Our target was a bacterial PilZ domain-containing protein. The site on it was made mostly of β-strands and their adjoining loops, with a mixture of nonpolar and polar side chains.

Here is the target's sequence: MGKMDRTLIFVDSKYYRGNCRRIQDRYEVKGPVKLNYNEEDQMVKLSNLSRGGCRLIANHHCRPQANIHLTFLIPSQINQKQLQVQSPILARVVRSHQTPHDNYIINIQFRGALLNNHGVDELIGRNLDKKLVDYRV

And here is the 66-residue minibinder we started from: HIYRTYTMTDDIAERLSEISEEIDDQKWSKMTSKDLNRVWDLIVKVAKDNSEEAIKELEEILKKYD

Here is the predicted structure of the unmutated complex.
Amino acid sequence: MGKMDRTLIFVDSKYYRGNCRRIQDRYEVKGPVKLNYNEEDQMVKLSNLSRGGCRLIANHHCRPQANIHLTFLIPSQINQKQLQVQSPILARVVRSHQTPHDNYIINIQFRGALLNNHGVDELIGRNLDKKLVDYRV
Amino acid sequence: HIYRTYTMTDDIAERLSEISEEIDDQKWSKMTSKDLNRVWDLIVKVAKDNSEEAIKELEEILKKYD
């Protein structure tokens, strides 16, 4: 078997867990994410992802320090006919700024028990070759 | 926590894939929050129910931004 499930082996996050900003390696991961902000849902674009947070592109501002929920969609790699919806992930807005293109870049920190974010781990595992070097939040 | 997994027929999956490829950055940036919310709900409804009508509504919404 030349191809193994890399998500299960992706535990190089060490012994540390929880609300861990120290899990900071960022990967280029793109796709739709549902953002719940101010009790309103909106589909936004994922730009990059780490185990501790992500960068979103949206058409509206989010107040720094706001509590939000993110829902990820995970298409099956083996069966393109399946779509998995992960349970909402509690997160916090770190920063939100408008770009010259009238959209917003929103930096997000995940909150809560990161061990339960299997969809995030799956998406990272698919994109290990797209690690962002020298990324700054 | 709990995943939900939806399985589509071959026809529905192919049509949804084609729709997702038609969403470019320009359309995405122009879409209203109301339409973006609706698009999300429709994607899930397509996958959950194999809904032809959800696909048609998705196409109509995206056409507004051609």

Every structure and binding outcome that follows was computed by a prediction model, and none was measured. The binder began with a short strand paired against target residues K81 to S87, while its two helices covered the surface around target M43. Each mutant was compared with the baseline, meaning the best design up to that point.

We begin with W40→V. By the model's reckoning, this mutant was a far weaker binder than the baseline, and it was dropped. W40, on the binder's second helix, had rested against target P32, V33, K34, M43, T71 and L73. With valine, no reliable binding arrangement emerged. A small branched side chain probably could not cover the largely nonpolar patch that the indole ring had spanned.

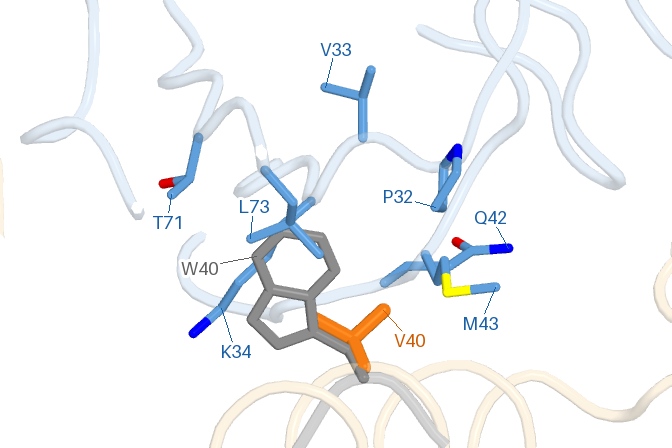
W40→V, with the old side chain in gray, the new one in orange, and target residues including P32, M43 and L73 in blue. Only one of the repeated predictions is pictured each time, with dashes for its possible hydrogen bonds; the discussion ignores those that don't recur across predictions.

With R4→Y, Y6→M and L36→F together, predicted binding came out far weaker than the baseline's. In the binder's strand, R4 and Y6 had made backbone hydrogen bonds with target V85 and L83, and the Y6 ring had leaned on V85. Binder L36 had touched target Q42. The mutant could not be placed with confidence, no single mutation could be blamed, and the set was discarded.

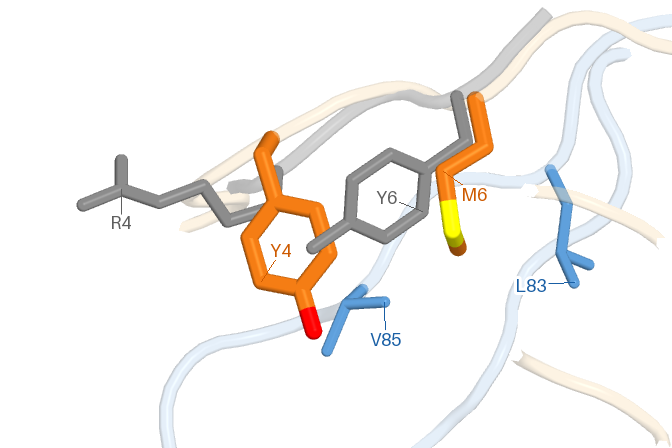
Y6→M and R4→Y beside target L83 and V85.

As long as T5→Y, Y6→K, W28→Y and W40→Q were included, the binder was expected to underperform the baseline badly, so they were left behind. Binder T5 and Y6 had lain along the target strand, W28 against target P32, M43 and K45, and W40 on its broad patch. No convincing complex formed, plausibly because so much aromatic surface went at once.

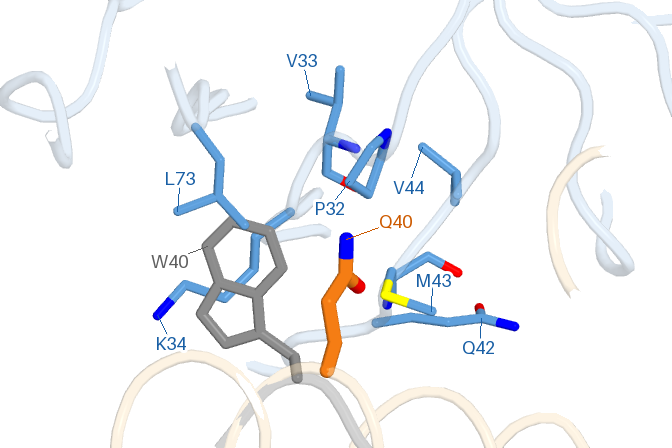
W40→Q, laid onto the earlier design's pose, near target P32, K34, M43 and L73.

The model rated the Y3→N mutant a stronger binder, and it became the baseline. In the loop before the binder's strand, tyrosine had simply rested on target Q86. Asparagine touched target Q84 as well and hydrogen-bonded with S87, although binder T5 lost its contact with Q84. A compact side chain may have fitted this polar edge better than a large ring.

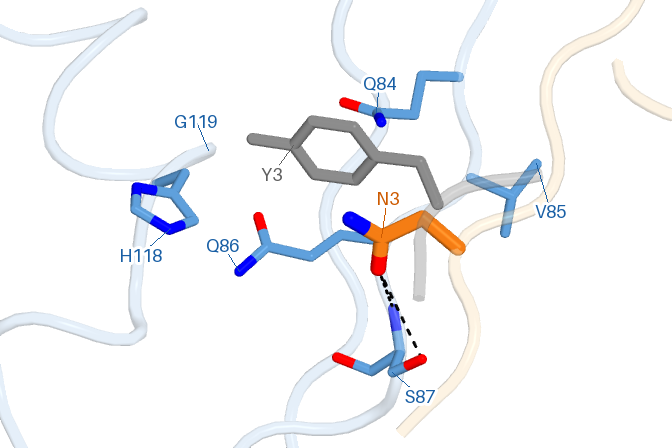
Y3→N among target Q84, V85, Q86 and S87.

With S29→G, computed binding came out stronger, and the mutation was kept. Neither residue at this first-helix position made lasting contact with the target, so the explanation is uncertain. Nearby, binder W28 shifted from target P32 and M43 toward I57 and A58. At target K45, a backbone hydrogen bond from binder D24 replaced the salt bridge from D25. Glycine may have let the helix settle differently.

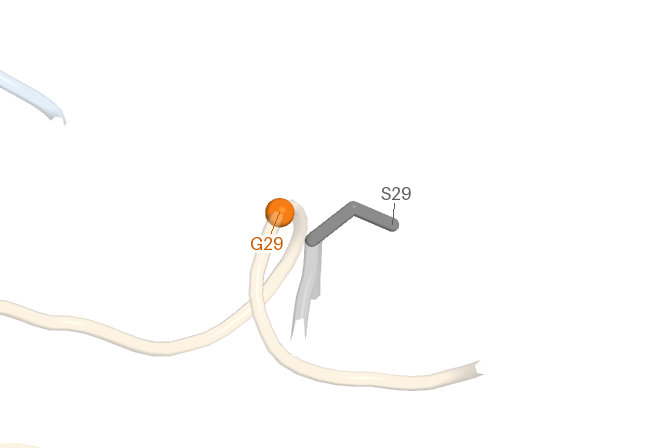
S29→G, with no target residue near enough to be drawn.

Once S33→K was included, the binder was predicted to outbind the baseline, and the lysine was carried forward. On the second helix, serine had hydrogen-bonded to target Q42. Lysine lay against Q42 and reached target E40 to form a salt bridge. Its length and positive charge seemed well matched to this acidic stretch.

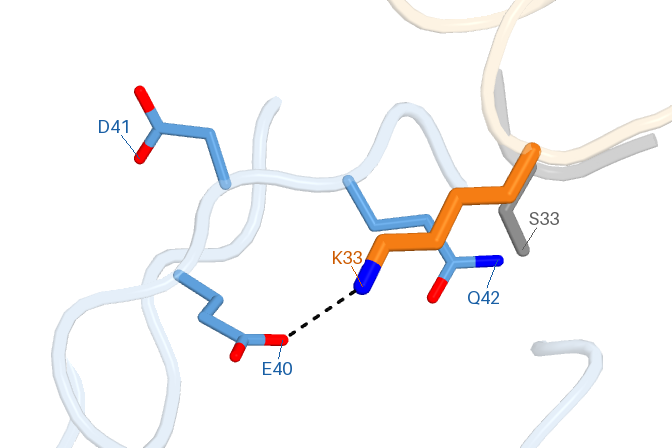
S33→K next to target E40, D41 and Q42.

By the model's reckoning, the mutant with T7→Q, S17→W, E21→S and W40→R was far weaker, and the baseline stood. Binder T7 had touched target Q82, binder S17 had hydrogen-bonded to the backbone of target K3, and binder E21 had no regular partner. The new complex was too uncertain to read. Putting a charge on the patch under W40 was a likely cause, though it was not tested alone.

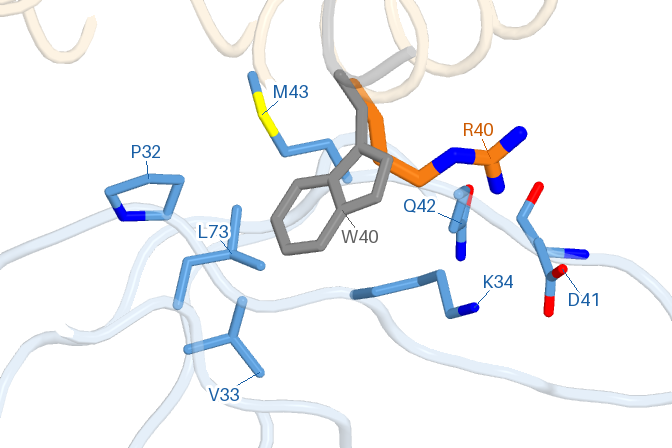
W40→R with target P32, K34, M43 and L73.

With A47→W, predicted binding came out far weaker, so alanine stayed. That small second-helix residue had sat against target L83. Tryptophan also reached target P75, Q80, K81 and Q82, but elsewhere binder W28 lost target A58 and N59, and binder D24 lost its bond to target K45. The bulky ring may have pushed the binder out of position, gaining local contact at the expense of the overall fit.

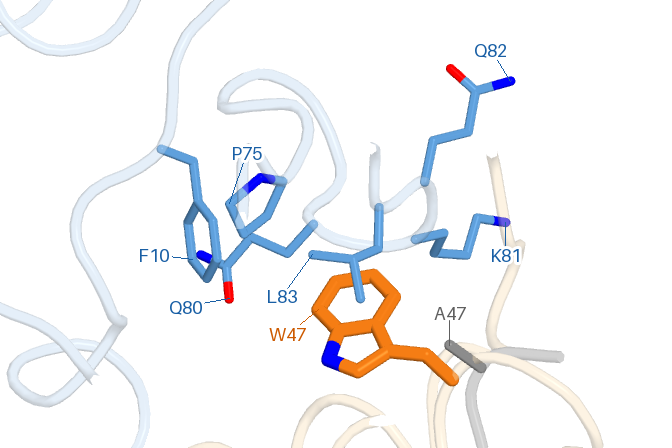
A47→W among target P75, Q80, K81, Q82 and L83.

As long as D24→M, W28→F and L36→G were included, the binder was expected to outbind the baseline, and all three were adopted. On the first helix, methionine kept the backbone hydrogen bond to target K45 and added packing against G31, P32, M43 and K45. Phenylalanine held on to target V44, K45, I57 and A58, trading N59 for M43, while glycine only grazed M43, where leucine had packed. Better nonpolar coverage could explain the gain, but the credit belonged to the set.

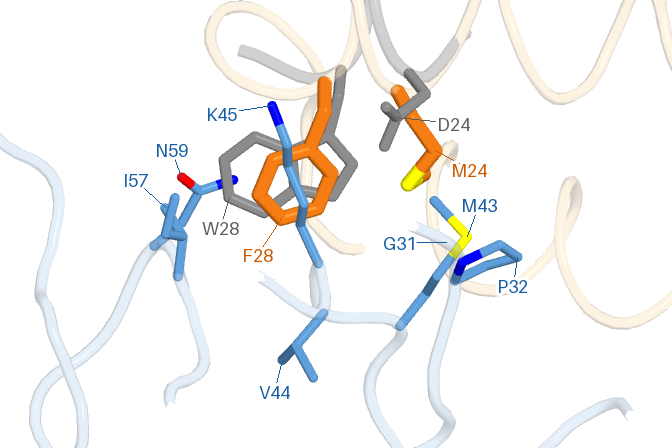
W28→F and D24→M with target G31, P32, M43, K45 and I57.

The model judged the H1→E mutant about as good a binder as the baseline, and histidine stayed. Both residues at the binder's tip hydrogen-bonded to target S87 through their backbone, which probably explains why the side chain mattered little.

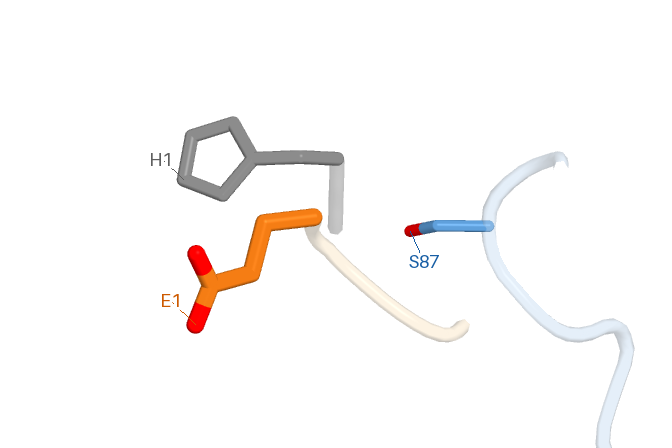
H1→E beside target S87.

With I2→P, R4→V, T7→P and V44→I, modelled binding came out stronger, giving a new baseline. Binder P2 and V4 preserved the backbone bonds to target S87 and V85. Binder P7 gave up threonine's hydrogen bond to target Q82, and I44 only brushed target V85, where valine had packed. Binder M8 gained packing against target Q82 and L83, while binder T5 and M31 lost hydrogen bonds. Strand-favoring valine and rigid prolines may have steadied the segment, though their effects could not be separated.

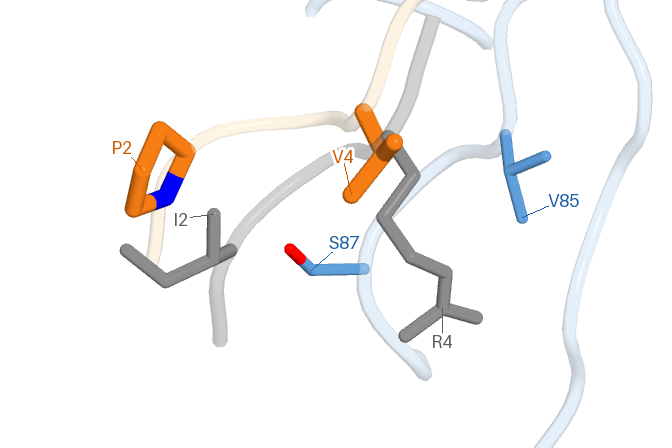
R4→V and I2→P alongside target V85 and S87.

When N3→P was included, the binder was predicted to underperform the baseline, and asparagine was retained. Proline still touched target Q84 and Q86, but lost the contact with V85 and the hydrogen bonds to Q84, Q86 and S87. Those losses may have gone uncompensated, or the ring may have constrained the backbone awkwardly just ahead of the binder's strand.

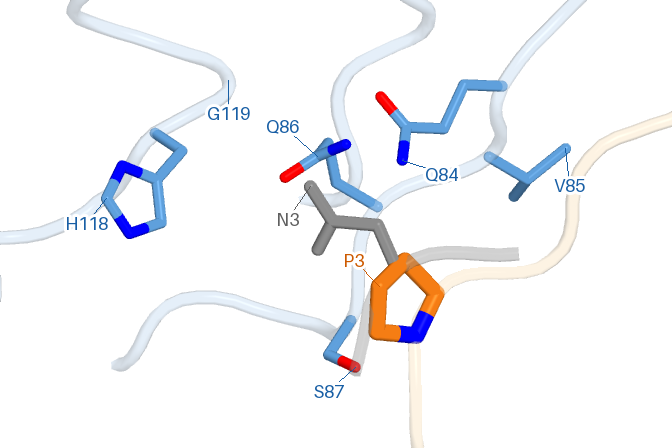
N3→P near target Q84, V85, Q86 and S87.

By the model's reckoning, M24→D made a weaker binder, and it was not kept. Methionine had covered target G31, P32, M43 and K45, whereas aspartate hardly reached K45. A restored salt bridge from binder D25 to that lysine did not make up the difference. This reversal isolated one member of the earlier trio, and suggested that methionine's nonpolar packing helped in its own right.

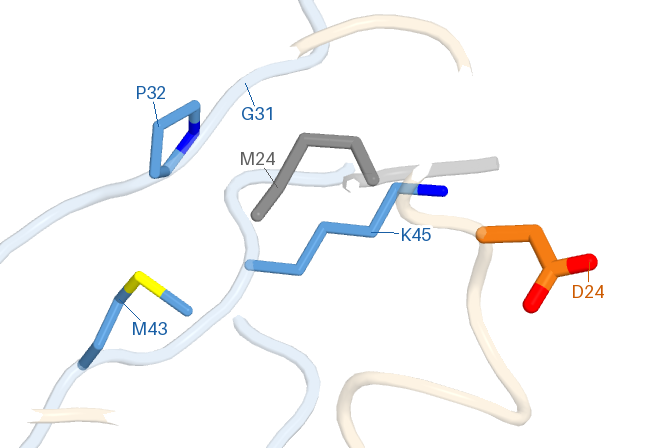
M24→D with target G31, P32, M43 and K45.

With F28→L, predicted binding came out weaker, so phenylalanine remained. Leucine kept target M43, V44 and K45 and picked up P32, but no longer reached I57 or A58. Binder M24 also slipped off target M43. Being nonpolar was apparently not enough here, and the reach and flat face of a ring seemed to count.

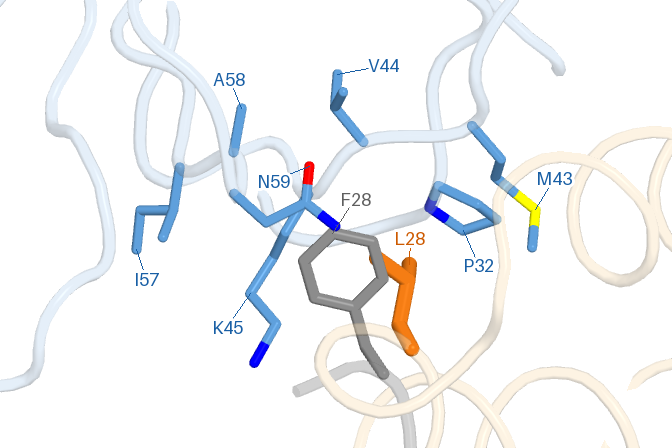
F28→L among target P32, M43, K45, I57 and A58.

As long as N3→Q, W40→R and A47→G were included, the binder was expected to fall far short of the baseline, which stayed in place. These mutations altered the hydrogen-bonding residue beside target Q84 and Q86, replaced the indole over target P32 and L73, and removed the methyl group against target L83. No trustworthy pose resulted. That fitted the other mutants lacking W40, without singling it out.

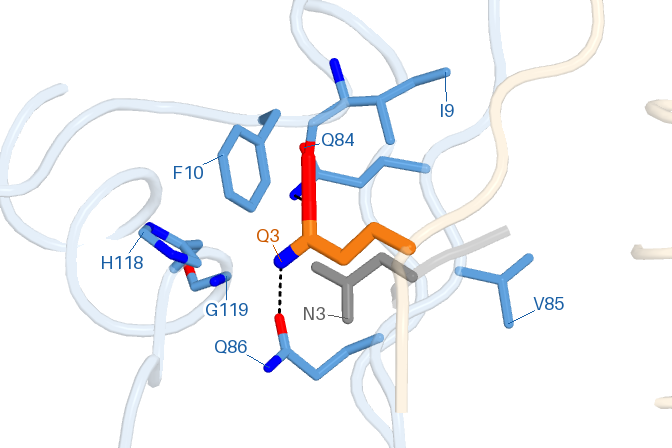
N3→Q near target Q84, V85, Q86 and H118.

The model rated the N3→L mutant roughly equal to the baseline, and asparagine stayed. Leucine could not make asparagine's side-chain hydrogen bonds, but it nestled against target Q84, Q86 and H118. Binder P2 gained backbone pairing with target S87 and contact with H118, and binder T5 bonded to target Q84. These gains apparently offset the losses, so a polar side chain was not essential here.

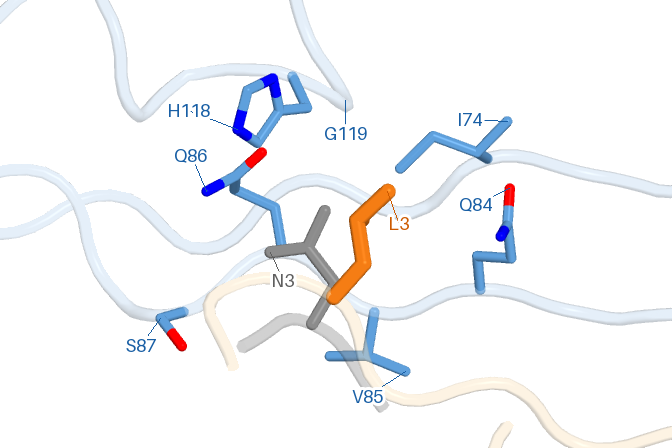
N3→L with target Q84, Q86, S87 and H118.

With H1→F, F28→D and I43→R, computed binding came out far weaker, and the set was rejected. Binder position 1 kept its backbone bond to target S87, and arginine lay against target L73, which isoleucine had only skimmed. Aspartate lost nearly all of phenylalanine's packing, and binder M24 lost target P32, M43 and its bond to K45. A short, charged residue at position 28 was a plausible cause, though arginine could also have contributed.

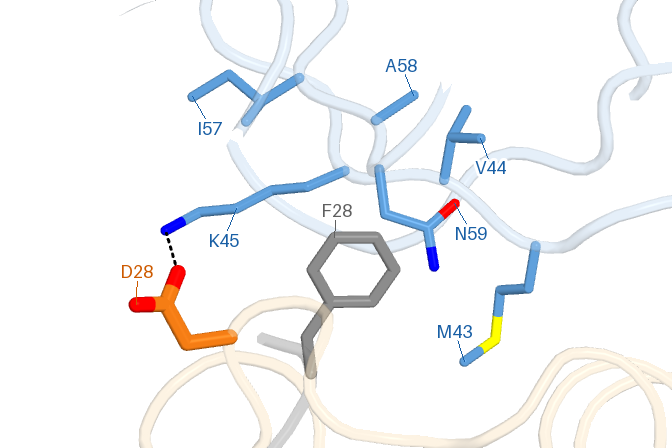
F28→D beside target M43, V44, K45, I57 and A58.

Carrying H1→N, K33→N and D66→Q, the binder was predicted to underperform the baseline, and none was kept. Binder position 1 again held its backbone bond, and position 66 had no consistent target partner either way. Binder N33 still touched target Q42 and bonded to the backbone of D41, but the salt bridge to E40 was gone. That loss may have mattered most, although binder M24 also lost target M43.

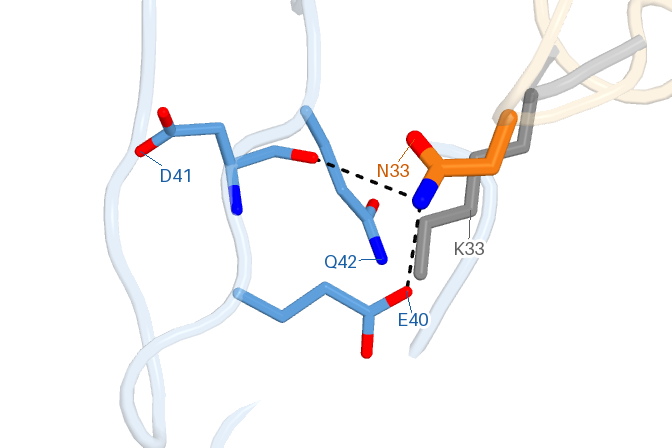
K33→N next to target E40, D41 and Q42.

By the model's reckoning, the mutant with M8→H, M24→Y, V39→L and I43→Y was a far weaker binder, and it was set aside. Binder M8 had lain against target Q82 and L83, binder M24 and V39 had both met target M43, and binder I43 had made only glancing contact. No dependable placement was found. Larger side chains may have crowded the interface, but there were no new contacts to confirm it.

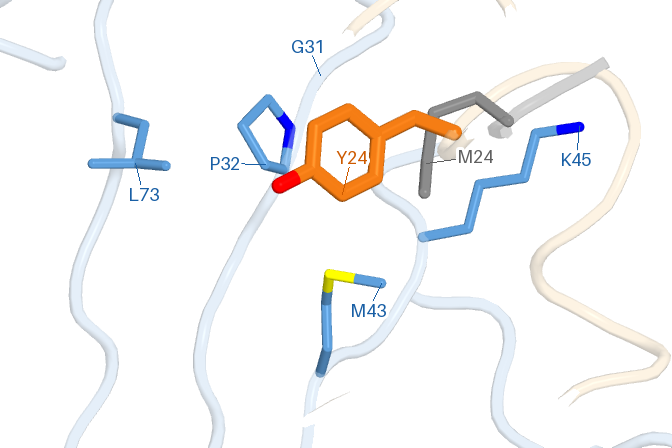
M24→Y with target G31, P32, M43, K45 and L73.

The best design overall therefore carried I2→P, Y3→N, R4→V, T7→P, D24→M, W28→F, S29→G, S33→K, L36→G and V44→I. It was predicted to bind far better than the starting design, with a confidently modelled interface.

Here is its sequence: HPNVTYPMTDDIAERLSEISEEIMDQKFGKMTKKDGNRVWDLIIKVAKDNSEEAIKELEEILKKYD

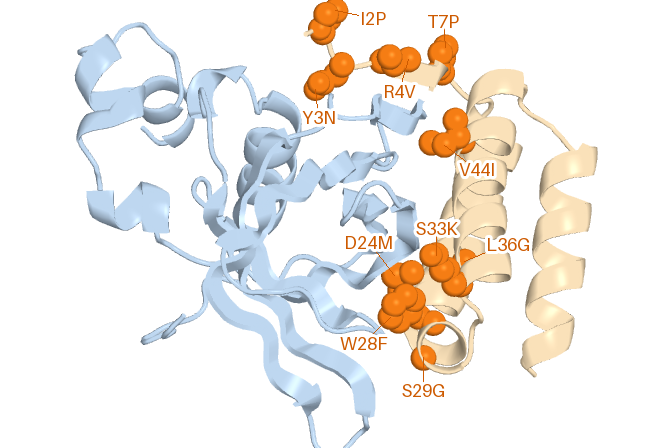
The whole final complex, with the target in pale blue, the binder in pale orange, and side chains that differ from the start as orange spheres.

So what did this target want from a binder? The predictions favored a nonpolar core, with tryptophan at binder position 40 over target P32, M43 and L73, methionine at 24 beside it, and an aromatic ring at 28 reaching target I57 and A58. They favored a small residue at binder position 47 against target L83, lysine at 33 to pair with target E40, and, for less clear reasons, glycine at 29.

Along target K81 to S87, the favored designs kept their backbone hydrogen bonds while several side chains varied, and asparagine or leucine served about equally at binder position 3. The predictions argued against replacing binder W40, putting bulk at 47, proline at 3 or aspartate at 24, and giving up the ring at 28.